Designing an antibody against a Penicillium spindle pole body component

An arginine on a helix of this spindle pole body component from Penicillium reaches toward the heavy chain of the starting antibody Fv. Other arginines, acidic residues and nonpolar side chains surround it. All structures and binding effects here are predicted by a model, and none is an experimental finding.

Target: MHLLEQFISLRYELIDSLTAWVNNSYFIPPEAMAIVLDKASQDISLYEDLGNGRFYYNCDQIKHILSFASHELRKKQRLTRDILRIMDNLVVRLRQLQIN

Starting design: VH: EVQLQESGPSLVKPSQTLSLTCSVTGDSNTRSDRSWIRKFPGNKLEYMGYIFDEEDIYYHPSLKSRISITRDTSKNQHYLQLSSVTTEDTATYYCANNDLEYWGEGTLVTVSA VL: DIVLTQSPATLSVTPGDSVSLSCRASQSVDDYLHWYQQKSHESPRLLIKYTNIRMSGIPSRFSGSGSGTDFTLSINSVETEDFGMYFCQQDKSDLVTFGGGTKLEIK

Predicted structure:
């Protein structure tokens, strides 16, 4: 299924990008990472109806956290401990996100 | 795999400064945050504070006047200093990272005359 | 401060029993409530993060539930290696706090 493969790829790439960025293995400016977070929120909306209501709810939670992270990054213009916690929260939730 | 180890004196006299070091082995030092937590006799846990970097530090309000959390990134070490200790500071001290997911082994510090 | 109250203080059970440990917060912590196990002479081990997300390597007999101010850690069919202390922890605020703990002991 093409949509399922696209979702799996999106989830994997986002986890990698978040992890690499907070670990200083992927250096881009905070504003650019904020754009990545905004795009991820838009992209998750393309797939949120693939699963049941629990999947939709989990996608909605992740989108809210992505938007909050983007807002905090634009505000602080650097990685802070609070932003690191938001990124770790996102990674934990993304790893547990399953369509079934 | 990240491994954390606390080190320092196990016995400290009242009014002195308790000084501990948190060392990291295994994986590279890519995690910036370090938290200090202590466990009192009777199994009470207290979050003492964290350092993310020199501009992003938090101290428990009750400790704020006596606590200092610092780091030396060249040595991959973090430090806890607690001044003017009393017997009520007797506890097992832990460092942790990754939002309290990985904890050191802990070191018992006894404050006694 | 957000106070976490754990109950009961001690829970005496026989291996195979199913148990529930309670953690109540003095104000809402949303889902920022985490559970730790600490056995004698060991460091705390993170079991469950964000109320109900089981960490890698944690047996499926452990589960978490709740929201806001009322949270539960459930252990279905307690095994001998499960005896020890259990703590809840919140980080909704910068002032991280822990519950007083529940001791799970053999009857």

That arginine is R81. Target residues carry no prefix, while H: and L: mark the binder's heavy and light chains, each numbered sequentially. Every round starts from the working design, the best so far.

Q: Round 1 makes two replacements, D to G at position H:99 and I to Q at position L:53. H:D99, in CDR-H3, forms salt bridges with R81 and R85, while L:I53, in CDR-L2, rests against V92, R93 and Q96. Does the pair make association less stable?

A: No, predicted association becomes more stable, and this becomes the working design. L:Q53 keeps the same neighbours, and H:G99 only grazes R85. Elsewhere, hydrogen bonds form to W21, N23 and N24, while H:R31 loses its salt bridge to D88. The interface may settle differently, but neither replacement can be credited alone.

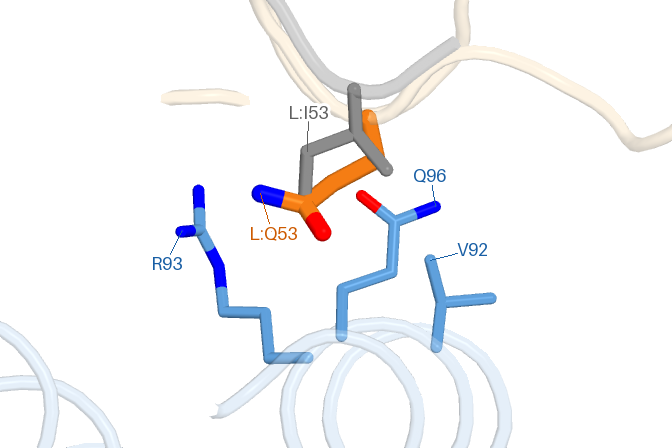
I to Q at position L:53 beside V92, R93 and Q96, with the old side chain gray, the new one orange and target residues blue. The close-ups each come from a single predicted structure, whose polar contacts are dashed; the text follows the consensus of the predictions, so the two can differ.

Q: Say we engineer in D to L at position H:53 and R to K at position L:54. H:D53, in CDR-H2, pairs with R78, and the backbone of L:R54 hydrogen-bonds to Q96. Gain, loss, or no real change?

A: A predicted loss, so both are dropped. H:L53 merely brushes L79, L:K54 hardly reaches Q96, and the hydrogen bonds to W21, N23 and N24 disappear. Losing the R78 salt bridge may contribute.

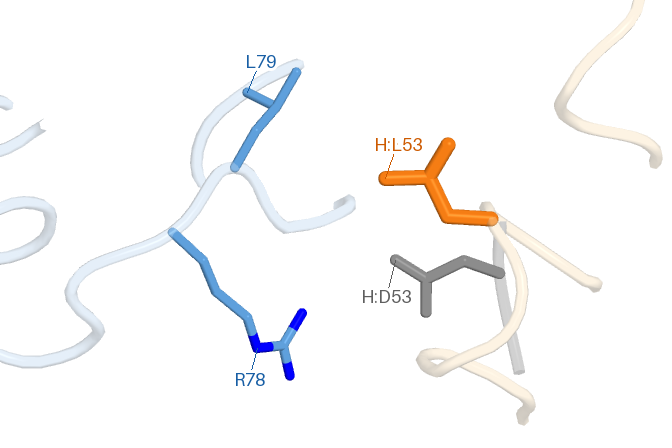
D to L at position H:53, with R78 and L79.

Q: H:F52 lies against L79, T80, R81 and L84. L:Y50 hydrogen-bonds with R85, D88 and R93 and rests on N89 and V92. What's the verdict on F to D at position H:52 with Y to E at position L:50?

A: Strongly unfavourable, with much weaker predicted binding. The model cannot place this variant reliably. Two broad aromatic contacts are probably hard to replace with acids, though their separate costs are unknown.

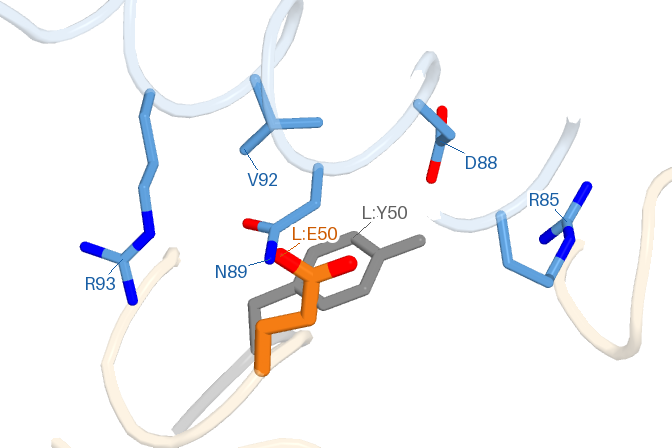
Y to E at position L:50, overlaid on the earlier pose, with R85, D88, N89, V92 and R93.

Q: H:G99 grazes R85, and L:Y32, in CDR-L1, skims R85, I86 and N89. If the binder carried G to A at position H:99 and Y to S at position L:32, would binding get stronger?

A: No, it is predicted to weaken instead. Neither new residue holds a lasting contact, and H:D33 and H:N98 lose their bonds to R85. The cause could be the missing ring, reduced backbone freedom, or both.

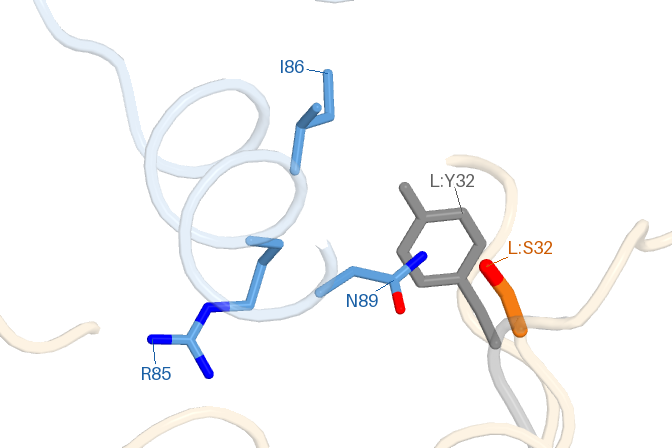
Y to S at position L:32, with R85, I86 and N89.

Q: L:Y50 sits against D88, N89 and V92 amid several hydrogen bonds. Does Y to R at position L:50, alone, make association less stable?

A: Yes, modelled association becomes far less stable. The arginine makes only faint contact with N89, and hydrogen bonds elsewhere to N23, R85 and N89 vanish. Tyrosine's combination of ring and hydroxyl probably fits this helix better than a flexible, charged chain.

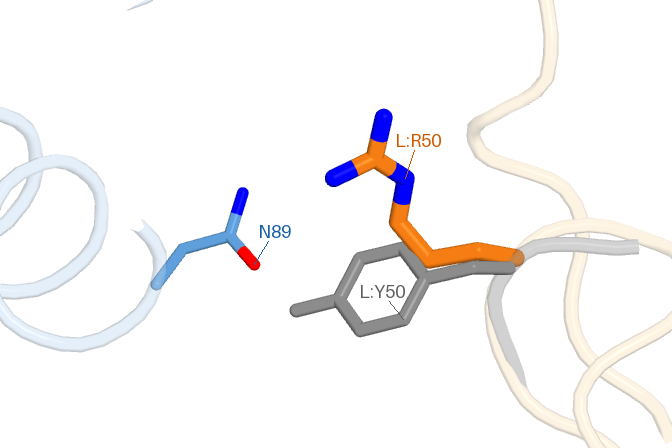
Y to R at position L:50 near N89, with the old binder overlaid on the new pose.

Q: H:D56, in CDR-H2, hydrogen-bonds to the backbone of R81. Say we introduce D to L at position H:56. Gain, loss, or no real change?

A: A large predicted loss. No dependable bound arrangement emerges. Leucine's side chain cannot accept a hydrogen bond, which suggests that this bond helps anchor the loop.

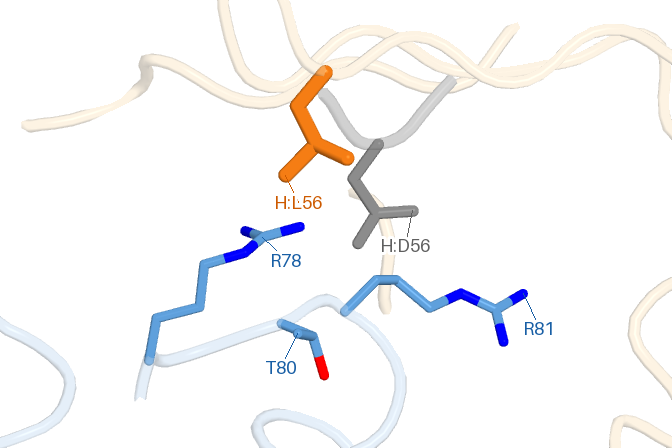
D to L at position H:56, overlaid on the earlier pose, with R78, T80 and R81.

Q: L:S93, in CDR-L3, just reaches R81. What's the verdict on S to W at position L:93?

A: Neutral. Predicted binding is essentially unchanged, so serine stays. Tryptophan only skims R81 and D82, apparently finding no pocket for its bulk.

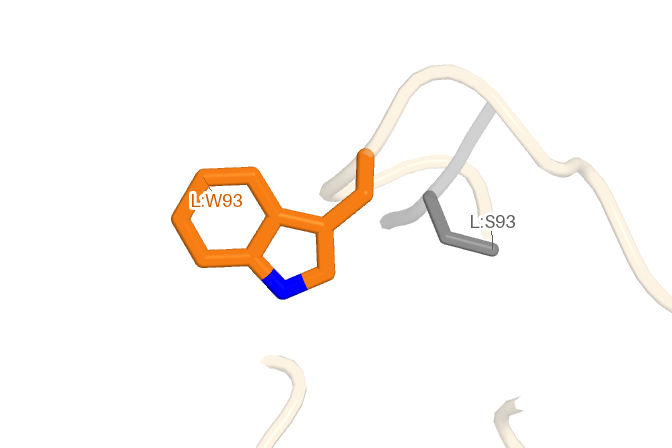
S to W at position L:93, with no target residue near enough to draw.

Q: H:D33, in CDR-H1, leans on R81 and forms a salt bridge with R85. If the binder carried D to E at position H:33, would binding get stronger?

A: No, it is expected to stay about the same, and aspartate remains. Glutamate adds a salt bridge to R81, but the backbone of H:N98 loses its hydrogen bond to R85, perhaps cancelling the benefit.

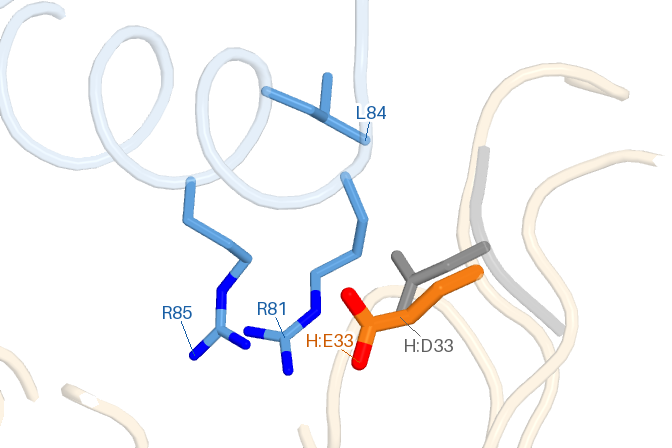
D to E at position H:33, with R81, L84 and R85.

Q: L:Y32 still only skims R85, I86 and N89. Does Y to F at position L:32 make association less stable?

A: No, computed association becomes more stable, and L:F32 joins the working design. Its ring settles against F68, I86 and N89, although two heavy-chain bonds to R85 are lost. Shedding the hydroxyl likely suits this largely nonpolar patch.

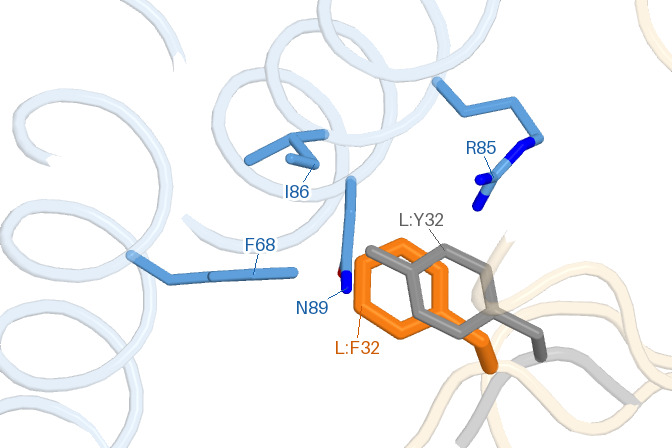
Y to F at position L:32, with F68, R85, I86 and N89.

Q: H:D53 pairs with R78, while L:D94, in CDR-L3, sits near the similarly charged D82. Say we combine D to L at position H:53 with D to V at position L:94. Gain, loss, or no real change?

A: A large predicted loss. The binder's placement becomes too uncertain to read contacts from. Both variants containing H:L53 fare poorly, which points to the R78 salt bridge, but neither isolates it.

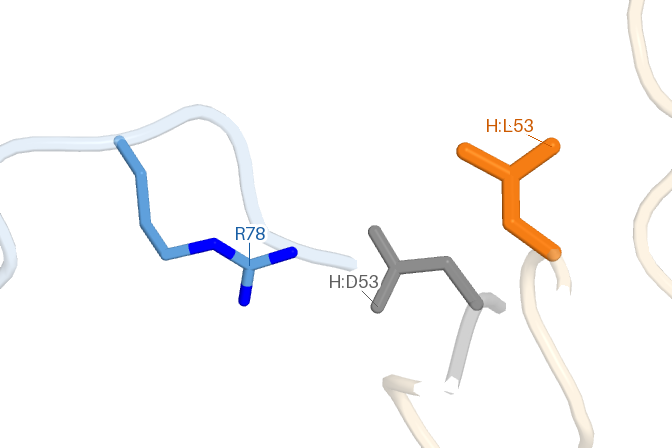
D to L at position H:53, overlaid on the earlier pose, with R78.

Q: L:N52, in CDR-L2, hydrogen-bonds to R93. What's the verdict on N to W at position L:52?

A: Strongly unfavourable, with far weaker modelled binding. Tryptophan lies against V92 and Q96 instead, while L:Y50 loses its bond to R93 and L:F32 leaves F68. The large ring probably displaces the light chain.

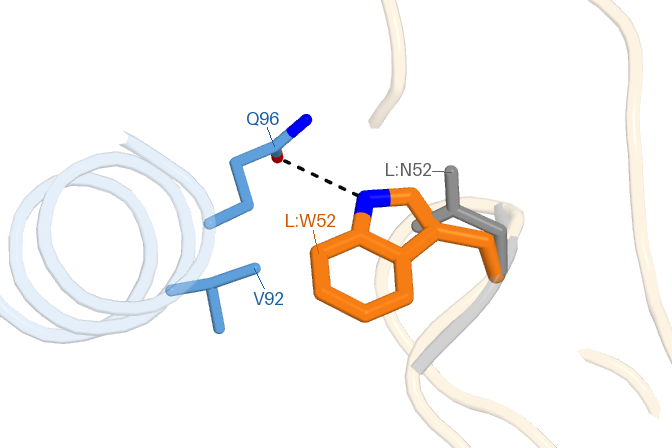
N to W at position L:52 near V92 and Q96, with the old binder overlaid on the new pose.

Q: L:D30, in CDR-L1, lightly brushes F68. If the binder carried D to E at position L:30, would binding get stronger?

A: No, it is predicted to weaken. Glutamate finds no consistent partner, and so small a contact change does not explain the result.

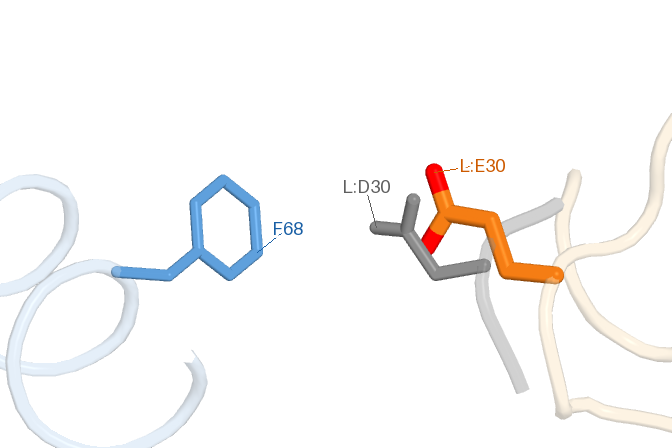
D to E at position L:30, with F68.

Q: H:R31, in CDR-H1, now hydrogen-bonds to the backbone of V22 and rests on N24. Does R to E at position H:31 make association less stable?

A: No, predicted association becomes more stable, and H:E31 enters the working design. It only grazes V22, L79 and L84, so direct contacts offer little explanation. A negative charge may better suit this arginine-rich surface.

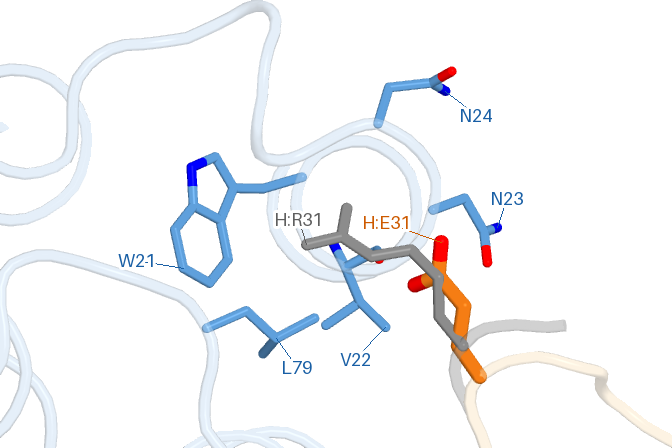
R to E at position H:31, with W21, V22, N23, N24 and L79.

Q: L:D94 hydrogen-bonds to D82 through its backbone, despite their like charges. Say we build in D to E at position L:94. Gain, loss, or no real change?

A: No real change is predicted, so aspartate stays. H:E55 gains a salt bridge to R78, but the backbone bond and the like-charge pairing both persist, which may be why little changes.

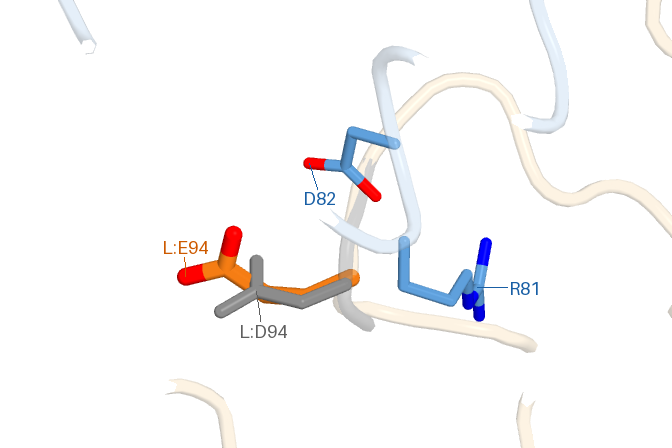
D to E at position L:94, with R81 and D82.

Q: L:D91, in CDR-L3, forms salt bridges with R81 and R85. What's the verdict on D to E at position L:91?

A: Neutral. Computed binding is about the same, and the replacement is not kept. Glutamate holds both bridges and also leans on R85, suggesting that either length of acid serves.

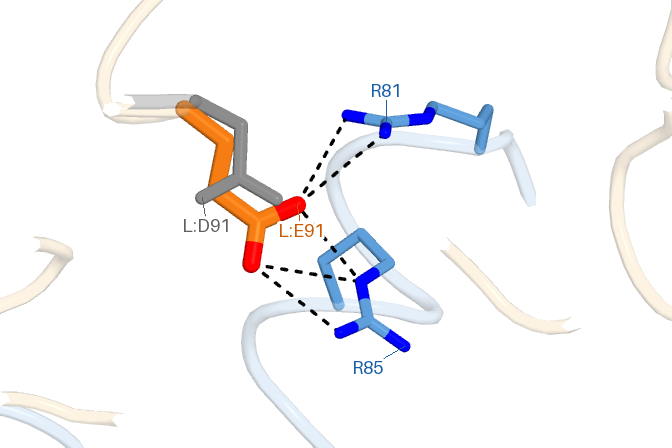
D to E at position L:91, with R81 and R85.

Q: H:Y50, in CDR-H2, lies against R81. If the binder carried Y to M at position H:50, would binding get stronger?

A: No, it is predicted to weaken greatly. Methionine still touches R81, and nearby residues even gain contacts with R78 and T80, so the contacts alone do not explain this. The ring may supply a cation–π attraction that methionine cannot.

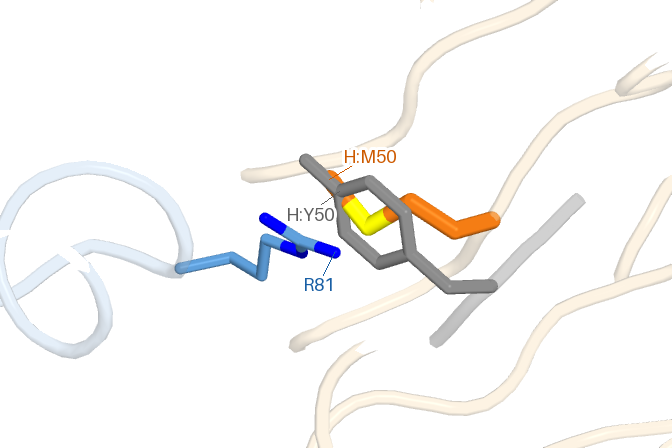
Y to M at position H:50, with R81.

The best design overall carries H:E31, H:G99, L:F32 and L:Q53. It is predicted to bind far better than the start, with a confidently modelled interface.

Final design: VH: EVQLQESGPSLVKPSQTLSLTCSVTGDSNTESDRSWIRKFPGNKLEYMGYIFDEEDIYYHPSLKSRISITRDTSKNQHYLQLSSVTTEDTATYYCANNGLEYWGEGTLVTVSA VL: DIVLTQSPATLSVTPGDSVSLSCRASQSVDDFLHWYQQKSHESPRLLIKYTNQRMSGIPSRFSGSGSGTDFTLSINSVETEDFGMYFCQQDKSDLVTFGGGTKLEIK

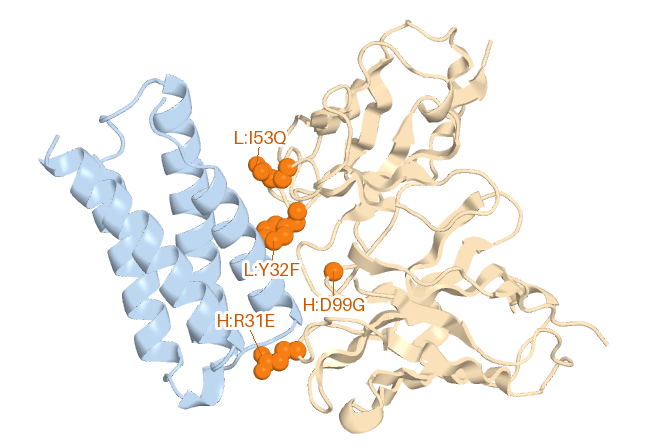
The final complex, with the target pale blue, the binder pale orange and side chains that differ from the start as orange spheres.

The predictions favour aromatic rings at the core of this interface: H:Y50 against R81, L:Y50 along D88 and N89, and a nonpolar L:F32 on F68 and I86. H:F52, spanning L79, T80, R81 and L84, probably belongs with them, though it is never replaced alone.

Around the rings, they favour small polar partners, with H:D56 at the R81 backbone and L:N52 at R93. Acids suit the arginine-rich surface, including H:E31, either acid at H:33 and L:91, and probably H:D53 beside R78. Not every salt bridge is needed, since the best design does without those of H:D99. The predictions argue against removing the rings, putting bulky nonpolar side chains in place of polar anchors, or lengthening L:D30.